The target is the RNA-binding protein Hfq.

Target sequence: MPAEKTQNVQDVFLNYIRKNKAPVTIFLVNGVKLQGIVTWFDNFSLLLRRDGHTQLVYKHAISTIMPASPVQLFEPTKEEVEA

Starting minibinder sequence: SSPPGLFLGVHEGLLPEAVRKRFEFLARMLAENAEEIKEALREGVREMYPGLSEEEVERKVEEQFEMFKRYARYFARHPERYIRIMRRFAEEHQ

This is the structural model for those sequences.
Amino acid sequence: MPAEKTQNVQDVFLNYIRKNKAPVTIFLVNGVKLQGIVTWFDNFSLLLRRDGHTQLVYKHAISTIMPASPVQLFEPTKEEVEA
Amino acid sequence: SSPPGLFLGVHEGLLPEAVRKRFEFLARMLAENAEEIKEALREGVREMYPGLSEEEVERKVEEQFEMFKRYARYFARHPERYIRIMRRFAEEHQ
Repeated sequence: MPAEKTQNVQDVFLNYIRKNKAPVTIFLVNGVKLQGIVTWFDNFSLLLRRDGHTQLVYKHAISTIMPASPVQLFEPTKEEVEA
Repeated sequence: SSPPGLFLGVHEGLLPEAVRKRFEFLARMLAENAEEIKEALREGVREMYPGLSEEEVERKVEEQFEMFKRYARYFARHPERYIRIMRRFAEEHQ
């Protein structure tokens, strides 16, 4: 149950950035940085497109995905952010 | 003015220690690679908003970069708040 809810949260985020065609920077755990648009994903990997090329990225290699433009995912209060 | 979203690509689940480590890593990457990351943000802003002037692009890039820095530091200190927020987001967008 908790593991399924966590995976569901991550899938919701990935689907949101895919649907919005949000440009992202993907930080890999080894420090490599990739840039592009997520066009597809499954339980283990995603496809990242840049300049007409597509590369396969395994989720276990990903540290963080950072959207290049605002994506409305959450609103912490100003107190929570500024504290 | 909603904060931009951040995804943590961990399959261990949204556990506080995993979240803390990922935001600590993000904070270091932002601090150590500011100009490279701003250039990537600039490319993304231009692609998403092709009609913006260079001044508007730079303003958005600076705002986003500073916001990511604040959020990375904040959620490294308060990983449970990130987890709660992301679970709420997922419930609303199922």

All structures and binding effects described here are computational predictions rather than measurements.

It would seem from the model that F25L/F89I leaves affinity for Hfq far lower. In the starting design, which serves as the template, binder F25 rests against target S63, and binder F89 sits among target V12, F13, Y16 and L73. The variant cannot be placed reliably on the target. Aliphatic side chains may be poor replacements for these broad rings, but the pair does not reveal which loss matters more, and neither substitution is kept.

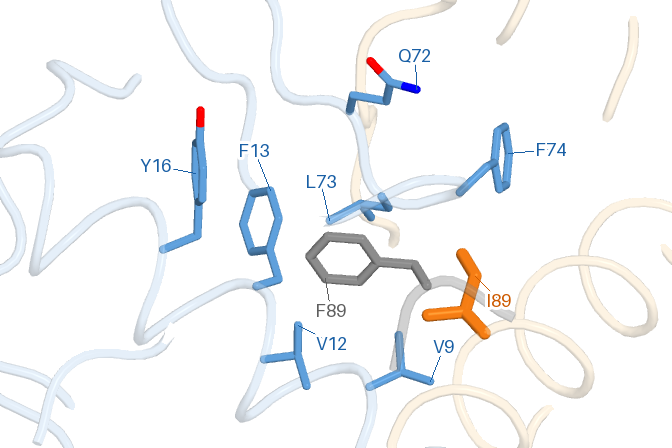
F89I near target V12, F13, Y16 and L73, with the old side chain in gray, the new one in orange and target residues in blue. Dashes in these pictures mark polar contacts in a single prediction; a bond that most other predictions lack is treated as absent in the text.

The G44I design is classed, by prediction, as affinity-neutral. Binder G44, in the first helix, only grazes target P23 and A68, whereas isoleucine settles against both. Other contacts lapse, including that of binder L41 with target M66, which may offset the added nonpolar surface. The template is unchanged.

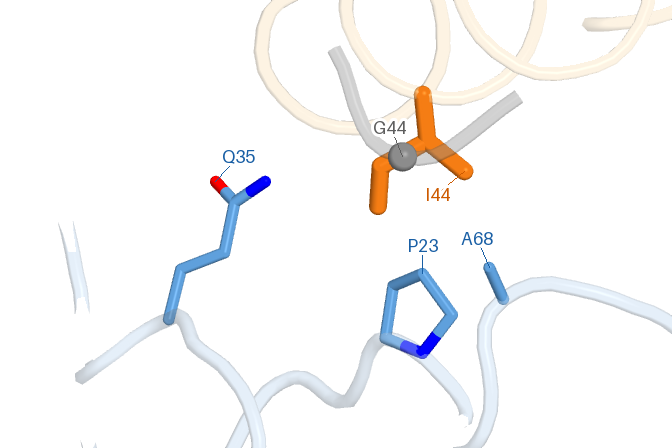
G44I beside target P23, Q35 and A68.

If A40H is tested, it is predicted to come out level with the template. Histidine at this first-helix position lies against target Q35, as alanine does, so the larger, polar ring finds no new partner. Binder N33 gains a hydrogen bond to target K33, while binder E43 loses its salt bridge to target R50. The substitution is not retained.

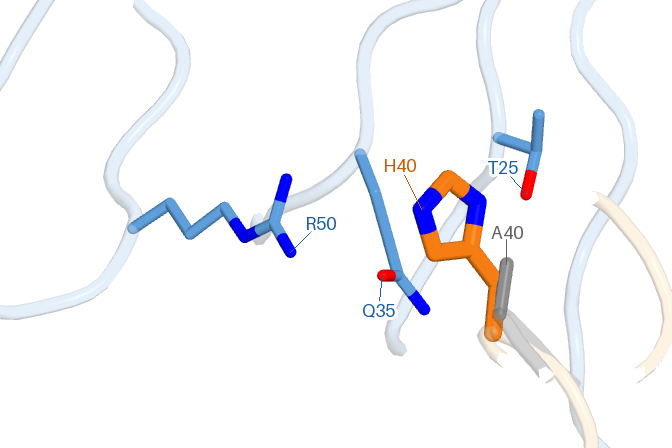
A40H with target T25, Q35 and R50.

Once P3L is introduced, binding is expected to increase relative to the template. Binder P3, in the N-terminal loop, lies against target F74 and P76; leucine instead contacts target L73 and forms a backbone-to-backbone hydrogen bond with target V71. Replacing proline frees an amide hydrogen and loosens the backbone, which plausibly permits this pairing. Although binder F7 and L8 give up some contacts, this design becomes the template.

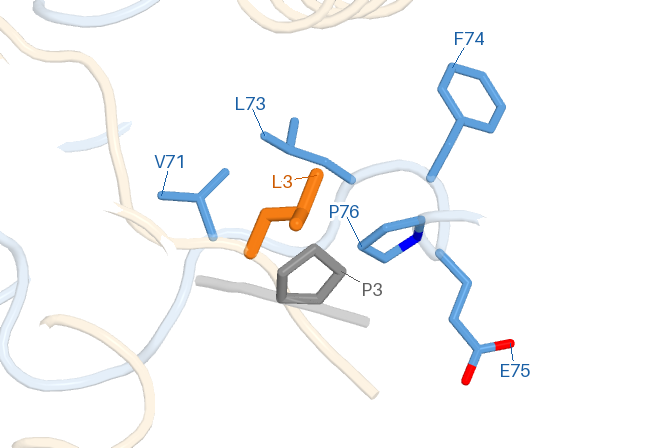
P3L alongside target V71, L73, F74 and P76.

The binder with L41E/R88Y is predicted to bind less avidly than the template. Binder L41, in the first helix, leans on target M66, which glutamate scarcely reaches. At binder position 88, in the third helix, arginine and tyrosine alike only skim target F74. A charge beside nonpolar methionine is the likelier cause, though the substitutions are not separated, and both are discarded.

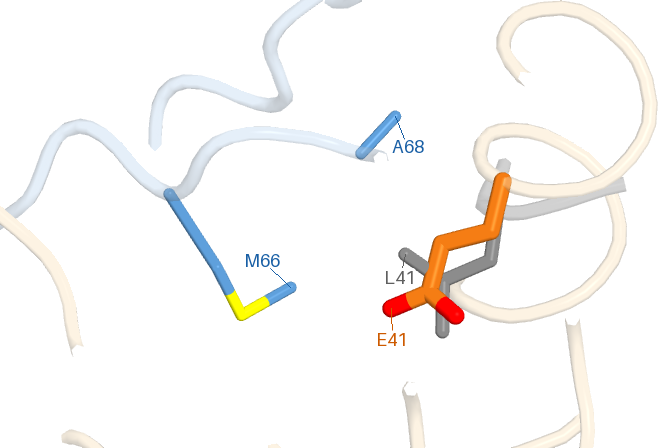
L41E facing target M66 and A68.

With R70K in place, modelled binding stays about level. Binder R70, in the second helix, is at the limit of contact with target V81, and lysine has no persistent partner. Exchanging one positive side chain for another at the periphery appears to matter little, and the template keeps arginine.

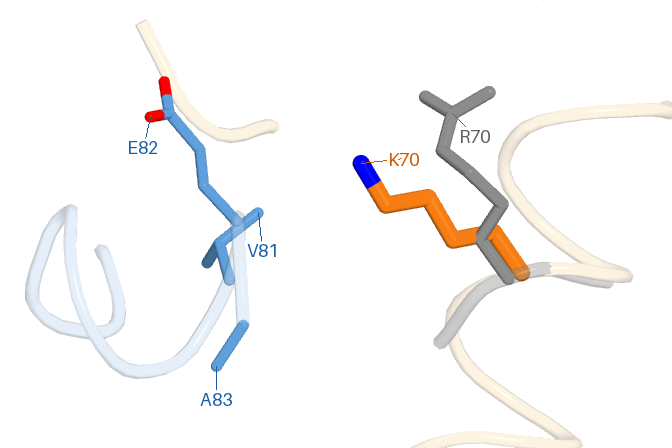
R70K near target V81, E82 and A83.

It would seem that F89Y leaves predicted affinity lower. In the third helix, binder F89 engages target V12, F13, Y16 and L73, but tyrosine retains only V12. The added hydroxyl probably fits poorly in this largely hydrophobic pocket and displaces the ring. Contacts gained by the binder's N-terminal loop do not appear to compensate, and phenylalanine stays.

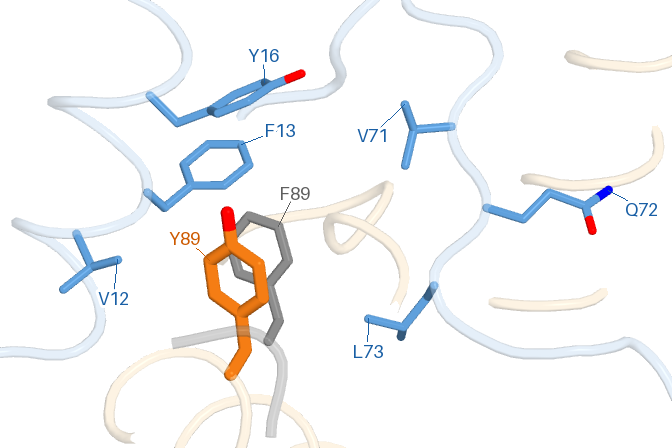
F89Y with target V12, F13, Y16 and L73.

The F89L design is computed to be affinity-reducing. No dependable bound arrangement emerges, so the leucine's contacts with the same pocket are unknown. Taken with the tyrosine result, this suggests that hydrophobicity or aromaticity alone is insufficient, and that the site prefers the size and flat, nonpolar shape of phenylalanine. The template stands.

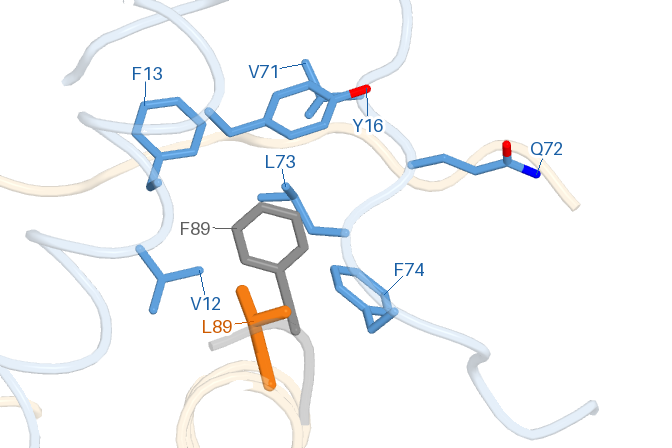
F89L with target V12, F13, Y16, L73 and F74.

If tested, L6F/Y49L is expected to finish about even with the template. Binder L6 contacts target Q10 and F13, whereas phenylalanine lies against target T64 and M66. In the loop after the first helix, binder Y49 brushes target S69, and its leucine replacement meets target P70. These changes seem to redistribute contacts without net benefit, and neither is carried forward.

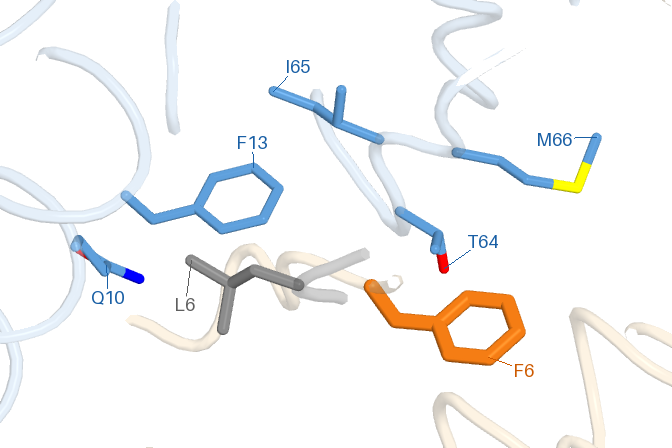
L6F amid target Q10, F13, T64 and M66.

Once Y71V is made, binding is expected to decrease. Binder Y71, in the second helix, has only marginal contact with target V81, and valine has no lasting contact, so the direct interactions explain little. A smaller, β-branched residue may support the helix less well, and binder L41 and M48 do lose their respective contacts with target M66 and P23. Tyrosine is retained.

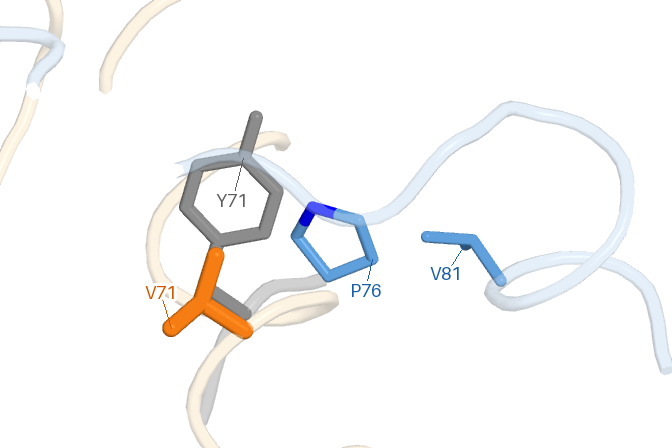
Y71V near target P76 and V81.

The binder with L8N should, by prediction, hold Hfq less avidly than the template. Binder L8, in the N-terminal loop, nestles against target Q10, I62 and I65, while asparagine merely grazes target S63. A polar amide is presumably a poor match for the target's isoleucines, and it may also favor a different loop shape. The substitution is set aside.

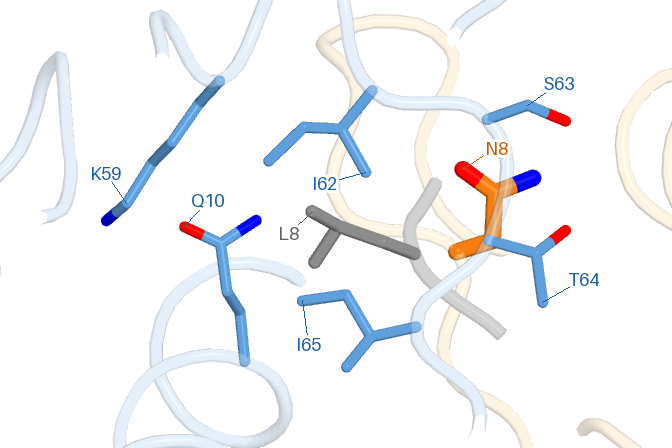
L8N with target Q10, I62, S63 and I65.

With M29F/H93N in place, predicted binding falls sharply. In the template, binder M29 extends from the first helix across target F27, G31 and K33, and binder H93 lies against target Y16 from the third. The variant has no trustworthy placement. A rigid ring may not fit where flexible methionine does, or asparagine may fall short of the tyrosine; the effects cannot be told apart, and the template is unchanged.

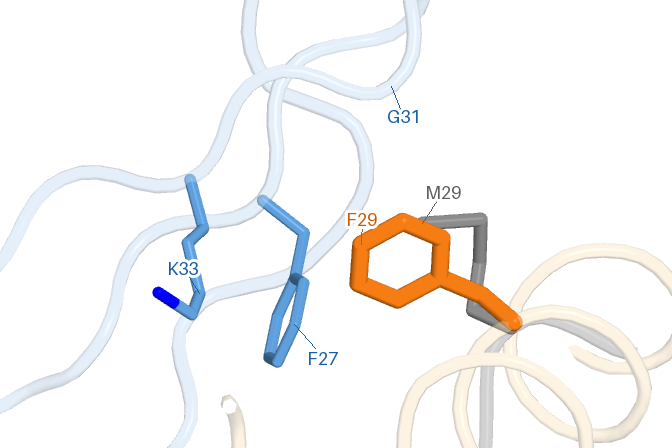
M29F beside target F27, G31 and K33.

It would seem that L6E/V10F leaves computed affinity much lower. Both positions belong to the binder's N-terminal loop, where L6 meets target Q10 and F13, and V10 meets target K59. The model cannot position this design with confidence. A charge near an aromatic ring and extra bulk in the loop are both plausible liabilities, and neither substitution is adopted.

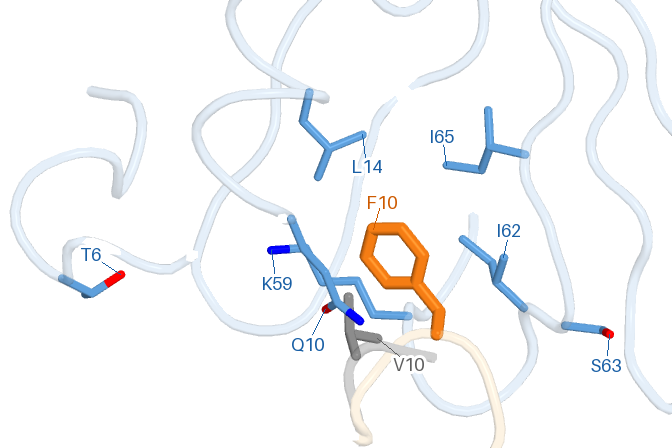
V10F among target Q10, K59, I62 and S63.

The A40M design is classed as affinity-enhancing in the predictions. Binder A40 offers a backbone hydrogen bond to target Q35; methionine preserves it and also lies along target K33, L34 and Q35. Nearby, binder N33 comes into contact with target K33. Since histidine brought no gain in the earlier template, a flexible, nonpolar chain seems to matter more than size alone. A40M joins P3L in the template.

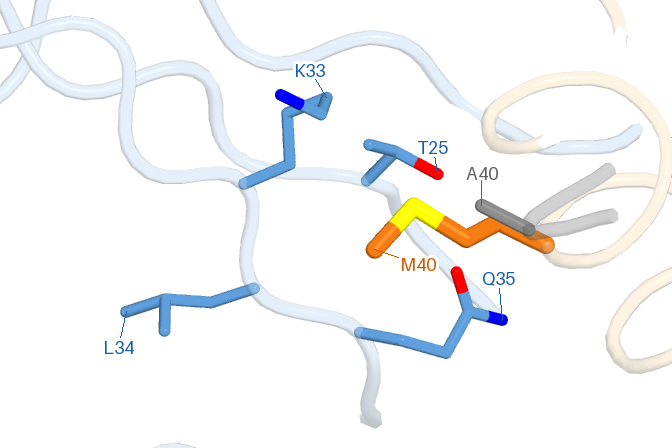
A40M alongside target K33, L34 and Q35.

If G13D is tested, it is predicted to come out behind the template. Glycine and aspartate at this binder loop position both make only glancing contact with target T6, so the contacts do not explain the result. The loop may need the backbone freedom of glycine, which is kept.

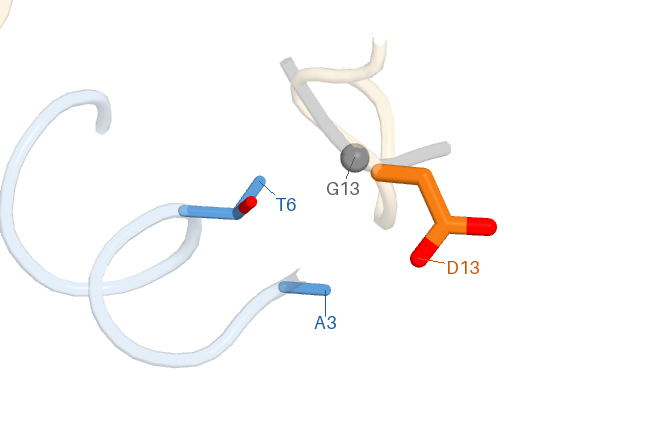
G13D near target A3 and T6.

Once S2N/L26R is introduced, binding is expected to decrease greatly. Binder S2 only skirts target V71, Q72 and F74, whereas binder L26, in the first helix, presses against target F27. The variant's bound position is uncertain. Placing charged arginine in a hydrophobic contact is the more probable cause, although a contribution from S2N cannot be excluded. Both are dropped.

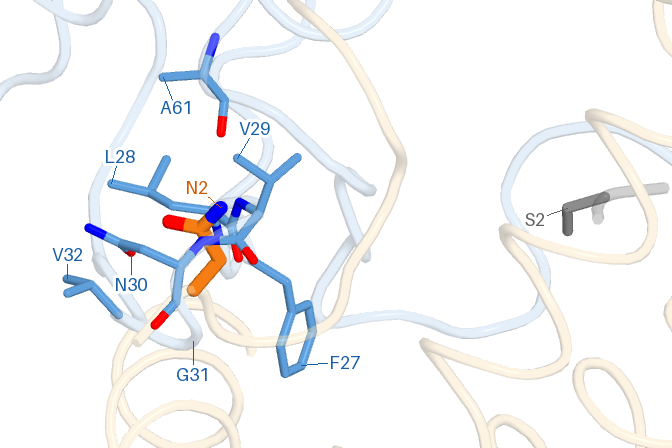
S2N, with the variant superimposed on the earlier design's pose, shown with target F27, L28, V29, N30 and G31.

The binder with L8V is predicted to bind about as avidly as the template. In the current template, binder L8 only brushes target Q10, S63 and T64, and valine likewise brushes Q10 and S63. Compared with the asparagine result, this suggests that nonpolar character matters more than exact length, though the templates differ. Leucine remains.

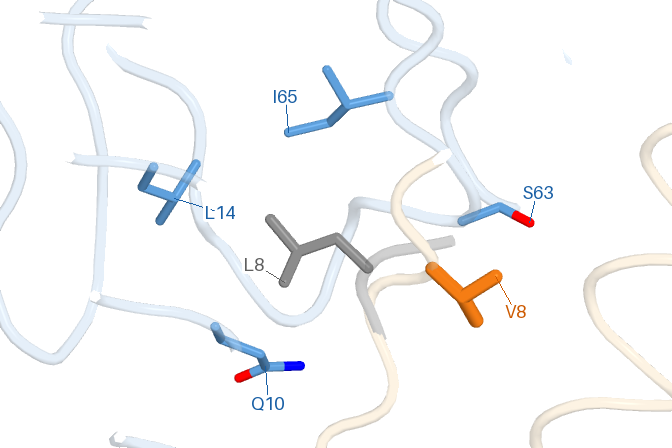
L8V with target Q10, L14, S63 and I65.

With M40L/F68Y in place, predicted binding rises. Binder L40 keeps the contact and backbone hydrogen bond with target Q35 but lacks methionine's reach to target K33 and L34. In the second helix, binder Y68 preserves phenylalanine's contact with target M66 and adds a hydrogen bond to the backbone of target P67. Binder Y49 also gains a hydrogen bond to target S69. The new hydroxyl is an attractive explanation, but neither substitution is tested alone. Both are carried forward.

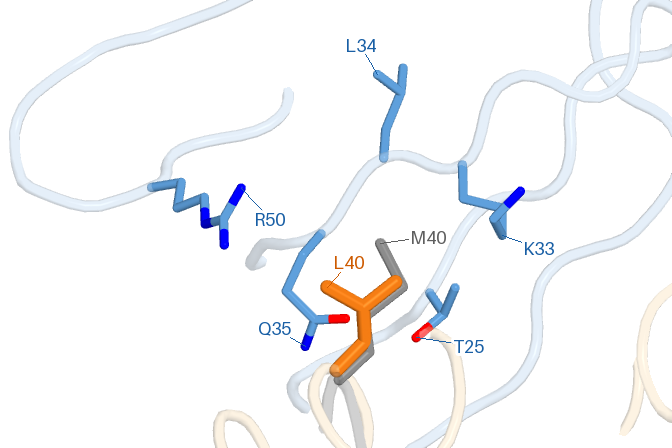
M40L beside target K33, L34 and Q35.

The best design overall is therefore P3L/A40L/F68Y, which is predicted to bind far better than the starting minibinder and has a confidently modelled interface.

Final sequence: SSLPGLFLGVHEGLLPEAVRKRFEFLARMLAENAEEIKELLREGVREMYPGLSEEEVERKVEEQFEMYKRYARYFARHPERYIRIMRRFAEEHQ

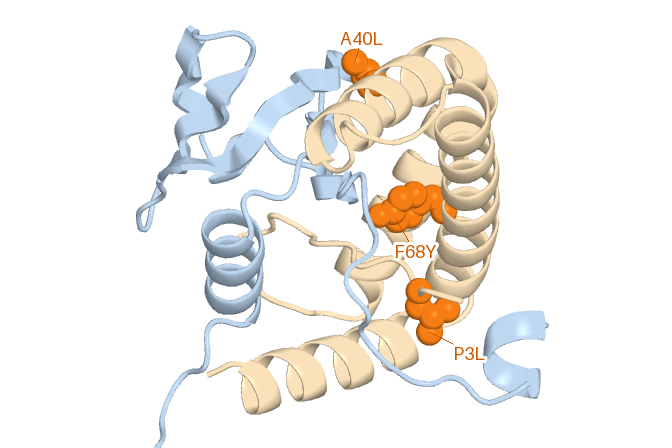
The final complex, with Hfq in pale blue, the binder in pale orange and side chains that differ from the start as orange spheres.

The predictions favor a binder that covers several nonpolar patches of Hfq with closely fitting side chains. Binder position 89 prefers phenylalanine to tyrosine or leucine in the pocket of target V12, F13, Y16 and L73. Binder L26 and M29 cover target F27, and binder L41 covers target M66; aliphatic or flexible nonpolar chains appear suitable there, although that evidence comes from paired substitutions. Beside target Q35, binder position 40 favors methionine, or leucine when accompanied by a tyrosine at binder position 68 that hydrogen-bonds to the backbone of target P67.

In the binder's N-terminal loop, where F7 pairs with the backbone of target I65, the predictions favor leucine over proline at position 3, a nonpolar residue at 8 and glycine at 13. Binder Y71 is also worth keeping despite its sparse contacts. Added bulk at binder position 44 and a conservative exchange at 70 offer no predicted benefit. The changes to avoid are charged or polar groups against the hydrophobic patches, and departures from the ring shape at binder position 89.